Mutating a nanobody against a Microbacteriaceae DNA polymerase

The target is a DNA polymerase from Microbacteriaceae, possibly a single domain of it: MSDEAKSMNESSQELEHRIYAVLGREVKLSSPRSVAEALVDQAGLPLTVRGKRGYRVDSATLEQLQAEHPHEVLDLVLRWRKAKNAERRHSAAPARTVLREAIDYEEIAEIMGVKAQTVRVYAVRDPDFPPVTAMVGRTPLRSRRAVERYLKLREARQGSSGGRPPRPVNAD

The starting nanobody, numbered sequentially rather than by an antibody scheme: QVQLQESGGGLVQAGGSLRLSCAASGNTFSIGAMGWYRQAPGKEREFVAGIFKPYTSYADSVKGRFTISRDNAKNTVYLQMNSLKPEDTAVYYCAANLQGGIKMYWGQGTQVTVSS

Computed backbone of the complex, before any changes:
Amino acid sequence: MSDEAKSMNESSQELEHRIYAVLGREVKLSSPRSVAEALVDQAGLPLTVRGKRGYRVDSATLEQLQAEHPHEVLDLVLRWRKAKNAERRHSAAPARTVLREAIDYEEIAEIMGVKAQTVRVYAVRDPDFPPVTAMVGRTPLRSRRAVERYLKLREARQGSSGGRPPRPVNAD
Amino acid sequence: QVQLQESGGGLVQAGGSLRLSCAASGNTFSIGAMGWYRQAPGKEREFVAGIFKPYTSYADSVKGRFTISRDNAKNTVYLQMNSLKPEDTAVYYCAANLQGGIKMYWGQGTQVTVSS
């Protein structure tokens, strides 16, 4: 059985095990805090870019760190993330035909390409921002379709369409 | 404190095999991962293979040719190197860390030379 394409791509589980072998401990790779602690404590890497809750370990930060301080574990973590994303996309192919219609601030932020805090500001300040359509516990949810329409309207308002767009109602 | 002593290096023709050994001594109770790194002249030290049972990892350049194993009772790690190539020529260093610790311990290195 020829599996050249499979032999070129390691599963996320295989990559996890390789990371454990290099670090000498098991690490919850889905936890940015756990990854940051392991990179400092076990790999001795000089993390310097900080976010709100400690050192940033996003893929761009790790790519920059790998360029300055090459380490096998950095390559493995980056490969693990690529494998994990590919596995999510593959397993989500049927789920993508049935998109979540009720979405929270984090999902809205992803769609709009902004931080969740920015979405919260829009929810308060922009009268055109989609209304809450459901609550799950204390978490407000909004319609995905409404958010997508809002994003199109927002892009059209960028002032490049032949004159000044109207100001939002609450922009007094 | 942990001391690491490598052995088994030498000169071998391309396609040949060597087996490296690394014995750990001293305060070995807390050893976590053990592994091998190598450094060719004018190049940075690079990872070769690591073991933290039951887990292993190999650099892509040696996967399928090299095998790491560990005898926990002897605190000794082995690197079986098969199908050796001239680009495998380097000083090979044994390394270990302590479980939960930051410090890496290193051996003095053993020369492996693969002639064409």
């Amino acid at each position: 059985m020829s599996d050249e394409a499979k032999s070129m791509n390691e599963s996320s589980q295989e990559l996890e095990h390789r990371i454990y072998a290099v670090l000498g401990r098991e690490v919850k790779l889905s936890s940015p805090r756990s990854v940051a602690e392991a990179l400092v404590d076990q790999a001795g890497l000089p993390l310097t870019v900080r976010g709100k809750r400690g050192y940033r370990v996003d893929s761009a930060t790790l790519e920059q760190l790998q360029a300055e301080h090459p380490h096998e574990v950095l390559d493995l973590v980056l490969r693990w993330r690529k494998a994990k994303n590919a596995e999510r996309r593959h397993s989500a192919a049927p789920a993508r035909t049935v998109l979540r219609e009720a979405i929270d601030y984090e999902e809205i932020a992803e769609i709009m390409g902004v931080k969740a805090q920015t979405v919260r500001v829009y929810a308060v300040r922009d009268p055109d921002f989609p209304p809450v359509t459901a609550m799950v516990g204390r978490t407000p949810l909004r319609s995905r379709r409404a958010v997508e329409r809002y994003l199109k309207l927002r892009e059209a308002r960028q002032g490049s369409s032949g004159g000044r767009p109207p100001r939002p109602v609450n922009a007094d | 404190q942990v001391q690491l002593q490598e052995s088994g290096g030498g000169l071998v023709q391309a396609g040949g095999s060597l087996r490296l050994s690394c014995a750990a001594s001293g305060n070995t109770f807390s050893i976590g991962a053990m592994g091998w790194y190598r450094q060719a002249p004018g190049k940075e030290r690079e990872f070769v293979a690591g073991i933290f049972k039951p887990y292993t990892s190999y650099a892509d350049s040696v996967k399928g040719r090299f095998t790491i194993s560990r005898d926990n009772a002897k605190n000794t790690v082995y690197l079986q190197m098969n199908s050796l190539k001239p680009e495998d020529t380097a000083v090979y260093y044994c390394a270990a860390n302590l479980q939960g610790g930051i410090k890496m311990y290193w051996g003095q290195g053993t020369q492996v030379t693969v002639s064409s």

Every structure and binding outcome here is computed, and none is measured.

The first mutant combines F52W and S57D in CDR2 with I102V in CDR3. The binder's Phe52 lies against target Tyr20, Ala21, Gly24 and Arg25, Ser57 hydrogen-bonds to target Arg18, and Ile102 rests on target Asp41. Built from the starting design, this mutant is predicted to be much the weaker binder. It has no reliable docking position, and the blame cannot be divided among the three mutations. The starting sequence remains the working design.

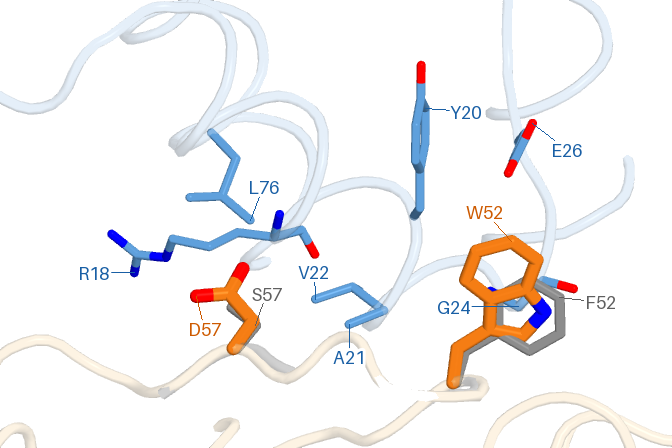
F52W and S57D overlaid on the earlier pose near target Arg18, Tyr20 and Ala21, with old side chains gray, new ones orange and target residues blue. Dashes in these pictures mark polar contacts in a single prediction; some don't hold up in repeat predictions, and the text doesn't count them.

I102R replaces the CDR3 isoleucine that rests on target Asp41. Predicted affinity for the target improves. Arg102 forms a salt bridge with Asp41 and also lies against target Val40. The likely reason is that arginine keeps a greasy stem for contact while giving the carboxylate a positive partner, which isoleucine cannot do. I102R enters the working design.

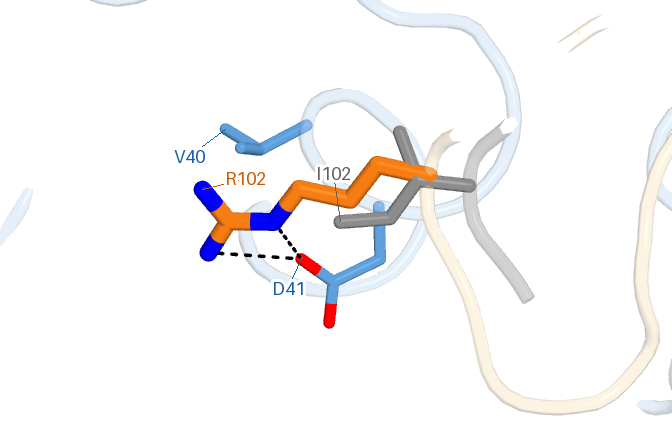
I102R beside target Val40 and Asp41.

G32I and R102E come next. Gly32, in CDR1, only grazes target Gly24, while Arg102 holds the salt bridge to target Asp41. The pair is predicted to be strongly affinity-reducing. No dependable complex emerges. Glutamate would face Asp41 with a like charge, a plausible cause, though isoleucine in place of a flexible glycine may also disturb CDR1. Neither mutation is kept.

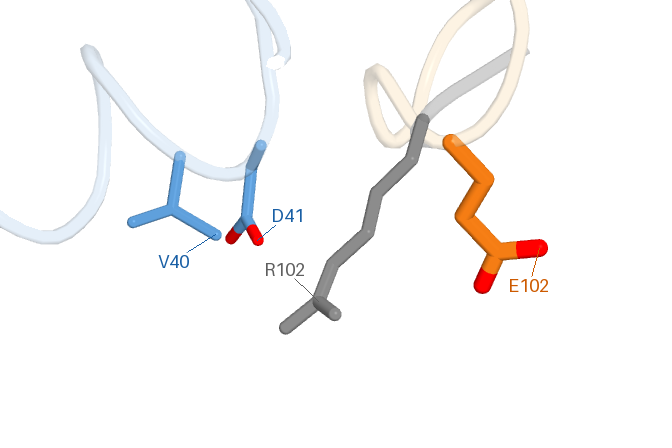
R102E overlaid on the earlier pose, with target Val40 and Asp41.

G32D and N97D put acids in CDR1 and CDR3. The binder's Gly32 skims target Gly24, and Asn97 hydrogen-bonds to the backbone of target Leu23. Grafting them onto the working design greatly loosens its predicted grip. The mutant finds no settled placement. Leu23 ends a helix, where exposed carbonyls generally welcome hydrogen-bond donors, and aspartate lacks asparagine's donating amide. That could explain the loss, but G32D may share in it.

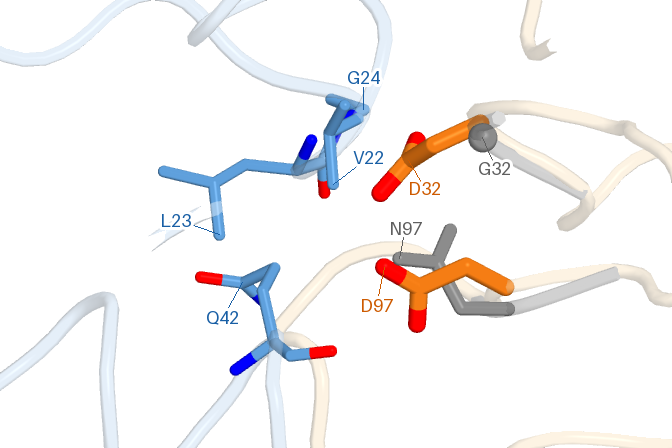
N97D and G32D set onto the earlier pose near target Val22, Leu23, Gly24 and Gln42.

A33W changes a CDR1 alanine in light contact with target Ala21, Val22, Leu23 and Gly24. The modelled hold on the target becomes far looser. With no trustworthy pose to inspect, the best inference is crowding: alanine already reaches the end of the target helix, leaving little room for an indole. Ala33 stays.

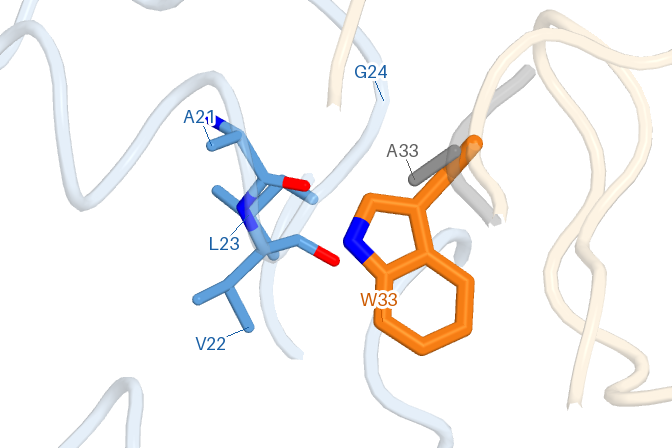
A33W overlaid on the earlier pose beside target Ala21 through Gly24.

F52Y adds a hydroxyl to the CDR2 ring that covers target Tyr20, Ala21, Gly24 and Arg25. This mutant is expected to bind much more weakly than the working design. Its placement is uncertain, so no contacts explain the result. Perhaps the hydroxyl at the ring's tip is obstructed or buried without a partner. Phe52 stays.

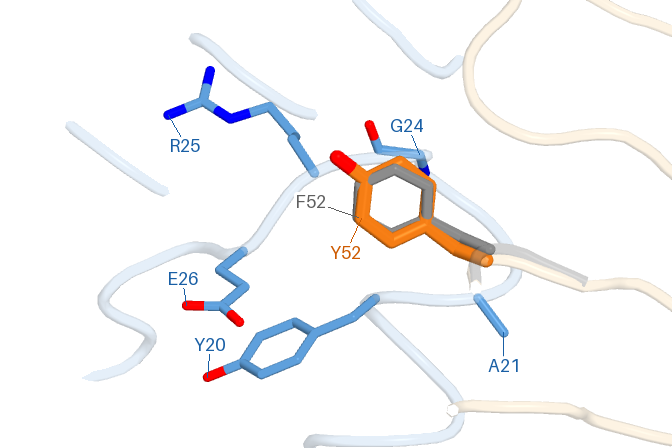
F52Y on the earlier pose, with target Tyr20, Ala21, Gly24, Arg25 and Glu26.

S57Y replaces the small CDR2 residue that touches and hydrogen-bonds to target Arg18. Computed affinity is sharply reduced. The complex is no longer well defined. Both serine and tyrosine carry a hydroxyl, but tyrosine holds it much farther from the backbone, probably too far to keep the same bond. The mutation is dropped.

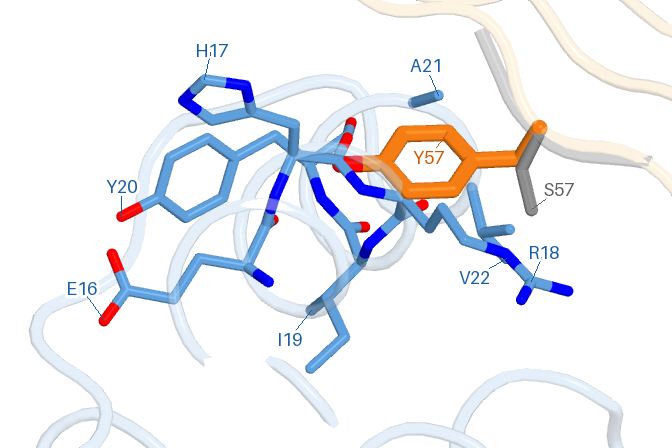
S57Y laid onto the earlier pose beside target Glu16 through Val22, including Arg18.

S57Y is now paired with Y58E. Both original CDR2 residues hydrogen-bond to target Arg18, Ser57 directly alongside it and Tyr58 through its backbone. The prediction marks the combination as heavily affinity-reducing. Tyr57 lies against target Arg18, Val22, Glu72 and Leu76 and hydrogen-bonds to Glu72, while Glu58 makes no lasting contact. The binder's framework also loses salt bridges, from Asp60 to target Arg18 and from Lys63 to target Glu10. The tyrosine's new contacts apparently do not pay for the disrupted polar network, and the pair is discarded.

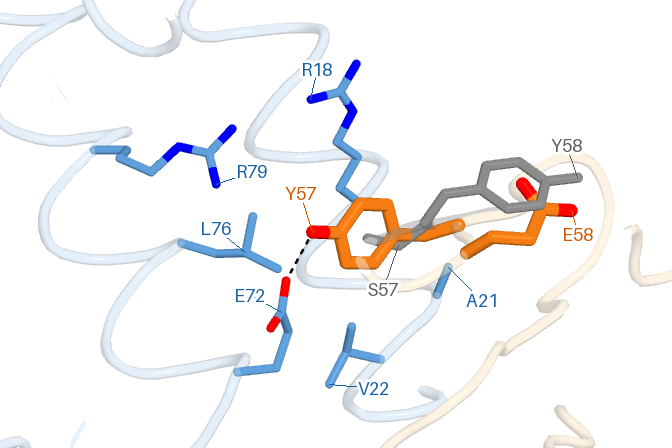
S57Y and Y58E with target Arg18, Val22, Glu72 and Leu76.

S57D and R102F alter the binder's hydrogen bond to target Arg18 and its salt bridge to target Asp41. Adding them to the working design is predicted to weaken its grip severely. No convincing pose results. Aspartate might seem a natural partner for Arg18, but the binder's Asp60 already serves that role, and phenylalanine cannot pair with Asp41. Either mutation could be responsible, and neither is retained.

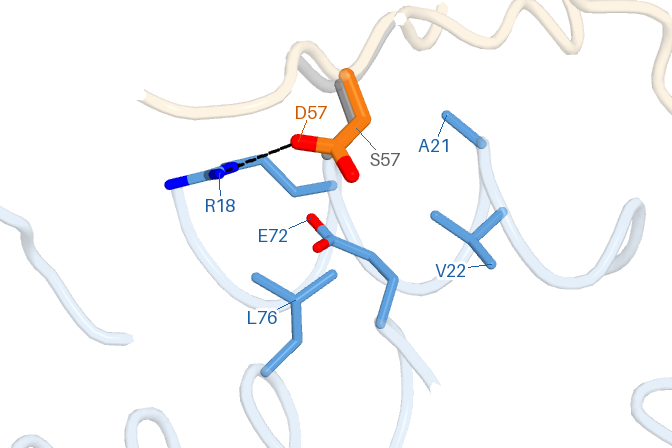
S57D with target Arg18, Ala21, Val22, Glu72 and Leu76.

I51K, S57I and A59V all fall in CDR2. Ile51 brushes target Ala21, Ser57 bonds to target Arg18, and Ala59 just reaches target Glu72. Their computed effect is a far looser hold. The docking is unresolved. Isoleucine removes the hydroxyl at 57, and lysine puts a charge at a position that usually faces into the nanobody fold, but these effects cannot be separated. The working design is unchanged.

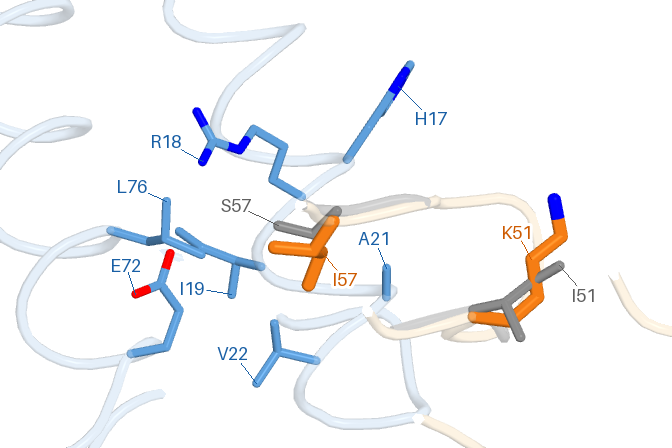
S57I and I51K overlaid on the earlier pose near target Arg18, Ala21 and Val22.

The next mutant carries G32D, I51L and Y58N. The binder's Gly32 and Ile51 make only glancing contact with target Gly24 and Ala21 respectively, and the Tyr58 backbone bonds to target Arg18. Against the working design, it is predicted to be the weaker binder by a wide margin. The nanobody shifts on the target. Asp32 has no stable contact, Leu51 still grazes Ala21, and Asn58 only skims target Arg18 and Glu72. Losing the backbone bond may matter, though which mutation causes the shift is unclear. All three are dropped.

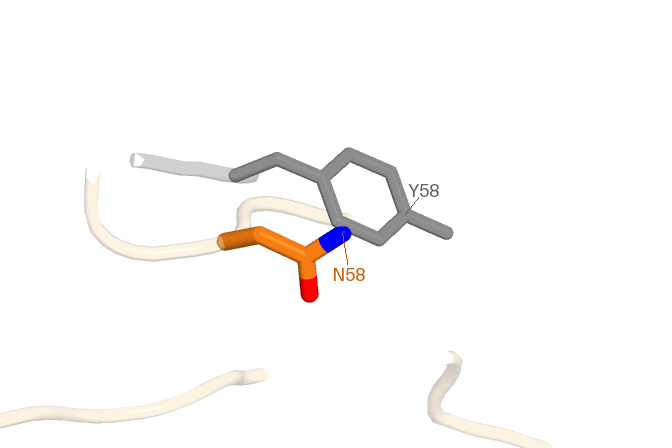
Y58N, with no target residue near enough to be drawn.

G50T in CDR2 is combined with N97R in CDR3. Gly50 hardly reaches target Ala21, and Asn97 bonds to the backbone of target Leu23. Modelled affinity improves. Thr50 sits against Ala21 and hydrogen-bonds to its backbone. Arg97 bonds to the backbone of target Val22, Leu23 and Gln42 and lies along Gln42. The backbones of binder Gly100 and Gly101 also gain bonds to Gln42, while Phe52 loses contact with target Tyr20. Both new side chains are donors suited to carbonyls at a helix end, which probably explains the gain, although their shares are unknown. Both join the working design.

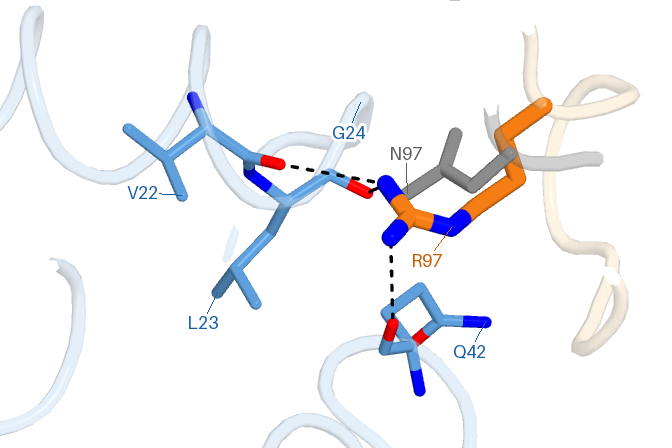
N97R with target Val22, Leu23, Gly24 and Gln42.

F52Y, Y58D and R97L follow. The binder's Phe52 covers target Ala21, Gly24 and Arg25, the Tyr58 backbone bonds to target Arg18, and Arg97 bonds to the backbone of target Val22, Leu23 and Gln42. The set is computed to be strongly affinity-reducing. It yields no credible complex. F52Y was already damaging alone, and leucine cannot make arginine's side-chain bonds, so there may be several causes. None is carried forward.

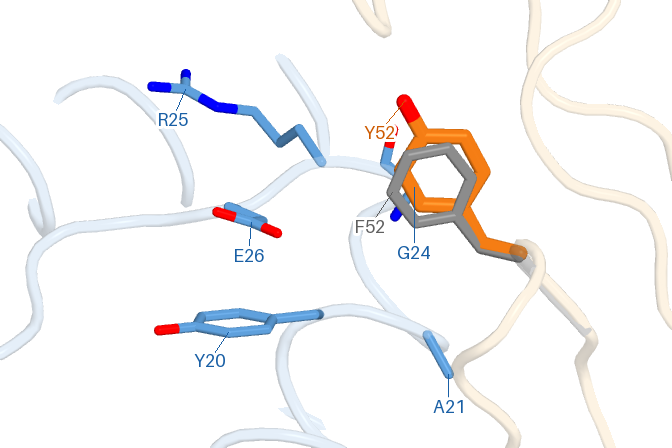
F52Y placed on the earlier pose near target Tyr20, Ala21, Gly24 and Arg25.

Y55R replaces a CDR2 ring that lies on target His17, Tyr20, Ala21 and Glu26 and hydrogen-bonds to Glu26. Grafted onto the working design, it greatly loosens the expected grip. No binding position stands out. Arginine could in principle pair with Glu26, but this spot seems to need the flat ring against the helix more than it needs a charge. Tyr55 stays.

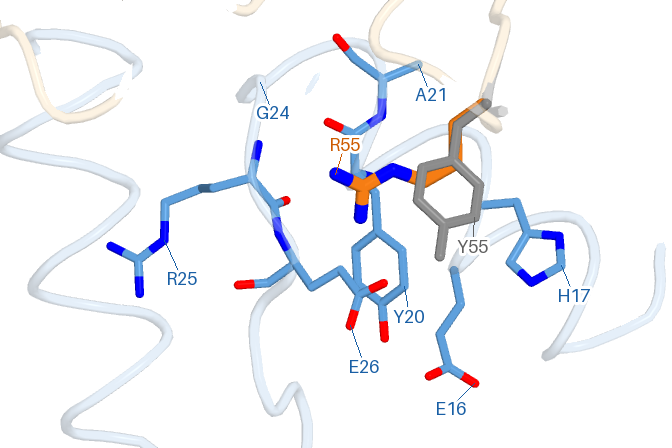
Y55R overlaid on the earlier pose, with target His17, Tyr20, Ala21 and Glu26.

A33N, F52W and A59R are made together. The binder's Ala33 grazes target Ala21 and Gly24, Phe52 covers target Ala21, Gly24 and Arg25, and Ala59 has no consistent contact. The predicted hold on the target is tighter. Asn33 hydrogen-bonds to the backbone of target Ala21 and Val22 and rests on Gly24, Trp52 extends the ring's coverage to target Tyr20 and Glu26, and Arg59 makes no steady contact.

Elsewhere, binder Gln99 and Arg102 gain bonds to the backbone of target Gly24 and Val40 respectively. In exchange, binder Tyr55 no longer lies against Glu26, Arg97 no longer lies along target Gln42, Gly101 loses its bond to Gln42, and Asp60 comes near the like-charged target Glu10. A modest donor at 33 and a broader ring at 52 are the likely contributors, though neither is isolated. The result also suggests that F52W need not have caused the first mutant's loss. All three enter the working design.

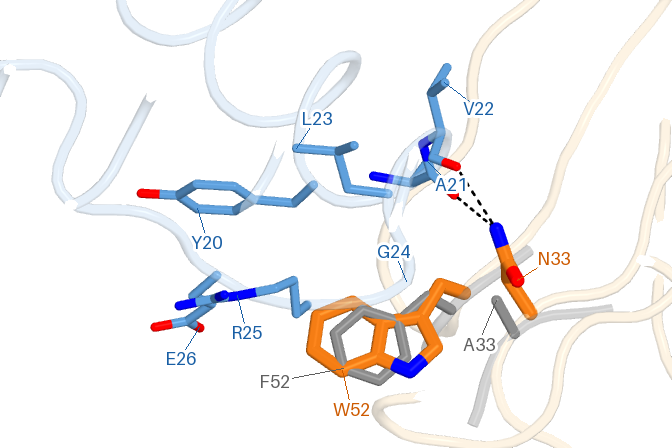
F52W and A33N beside target Tyr20 through Glu26.

R97I replaces the CDR3 arginine bonded to the backbone of target Val22, Leu23 and Gln42. Compared with the working design, this mutant is the weaker binder in the prediction. Ile97 only brushes Val22, and binder Gln99 loses its bond to target Gly24. This single mutation supports the idea that position 97 needs a donor, and suggests that it also steadies the neighboring part of CDR3. Arg97 is kept.

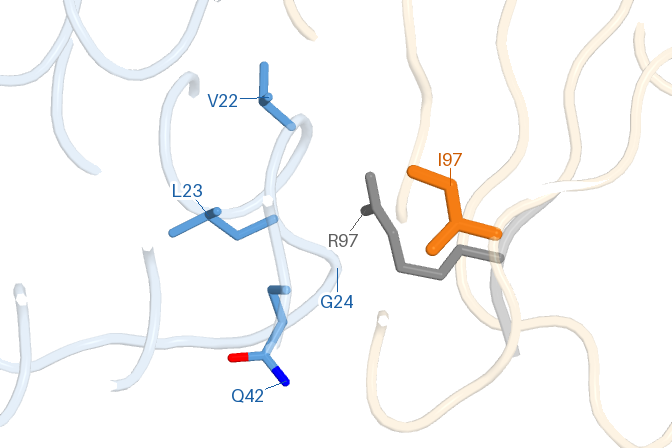
R97I with target Val22, Leu23, Gly24 and Gln42.

S57F is paired with R102P. The binder's Ser57 bonds to target Arg18, while Arg102 forms a salt bridge with target Asp41, bonds to the Val40 backbone and touches Gly44. Predicted affinity falls steeply. No firm pose is found. Neither new side chain can hydrogen-bond, and proline may also reshape CDR3, so either could account for the loss. The pair is set aside.

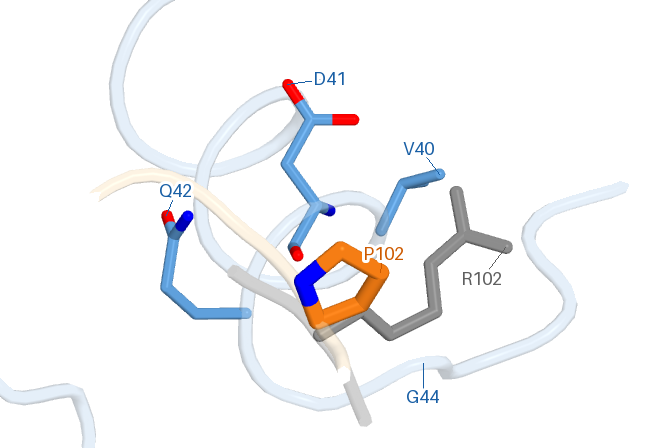
R102P laid onto the earlier pose near target Val40, Asp41, Gln42 and Gly44.

S57R changes only the CDR2 serine bonded to target Arg18. It is predicted to be strongly affinity-reducing. The mutant has no reliable placement. A positive charge beside Arg18 is probably unwelcome, but acidic, aliphatic and aromatic replacements also appear only in much weaker mutants, so the common thread may be loss of serine's compact hydroxyl. Ser57 stays.

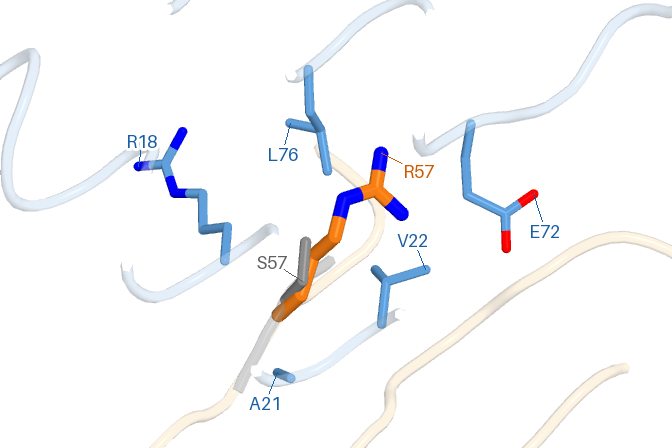
S57R with target Arg18, Ala21, Val22, Glu72 and Leu76.

The best design overall carries A33N, G50T, F52W, A59R, N97R and I102R. It is predicted to bind far better than the start, with a confidently modelled interface: QVQLQESGGGLVQAGGSLRLSCAASGNTFSIGNMGWYRQAPGKEREFVATIWKPYTSYRDSVKGRFTISRDNAKNTVYLQMNSLKPEDTAVYYCAARLQGGRKMYWGQGTQVTVSS

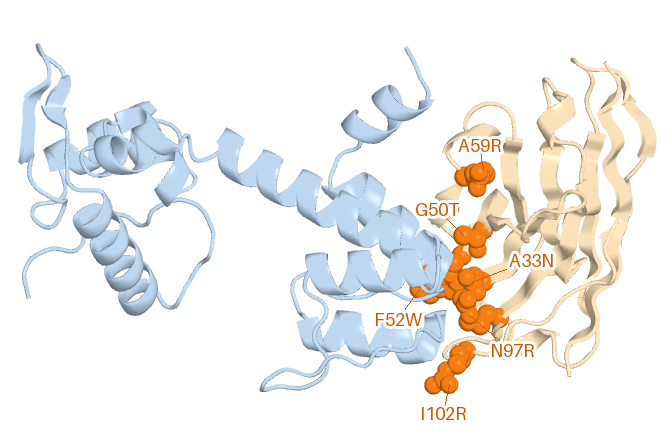
The whole final complex, with the target pale blue, the binder pale orange and side chains that differ from the start as orange spheres.

The predictions favor a binder that surrounds the helix end at target Ala21 to Gly24 with hydrogen-bond donors. Asn33, Thr50, Arg97 and Gln99 do this by bonding to the target's backbone, and Arg97 and Gly100 also reach target Gln42. Alongside, the models favor aromatic rings: Trp52 over target Tyr20, Ala21 and the Gly24 to Glu26 loop, and Tyr55 against target His17, Tyr20 and Ala21, with a hydrogen bond to Glu26.

Target Asp41 is best met by a long positive side chain, Arg102. Target Arg18 is favorably held by the small Ser57, the Tyr58 backbone and framework Asp60, which also pairs with target Arg79. The framework further supplies Lys63 for target Glu10, and Tyr37 and Phe47 for target Glu72.

The predictions disfavor tryptophan at binder position 33, tyrosine at 52, arginine at 55, tyrosine or arginine at 57, and isoleucine at 97, each tested alone. Acids at 97 or 102, nonpolar residues at 102 and replacements at 32, 51 or 58 also look unfavorable, although that evidence comes mostly from mutants in which several positions change together.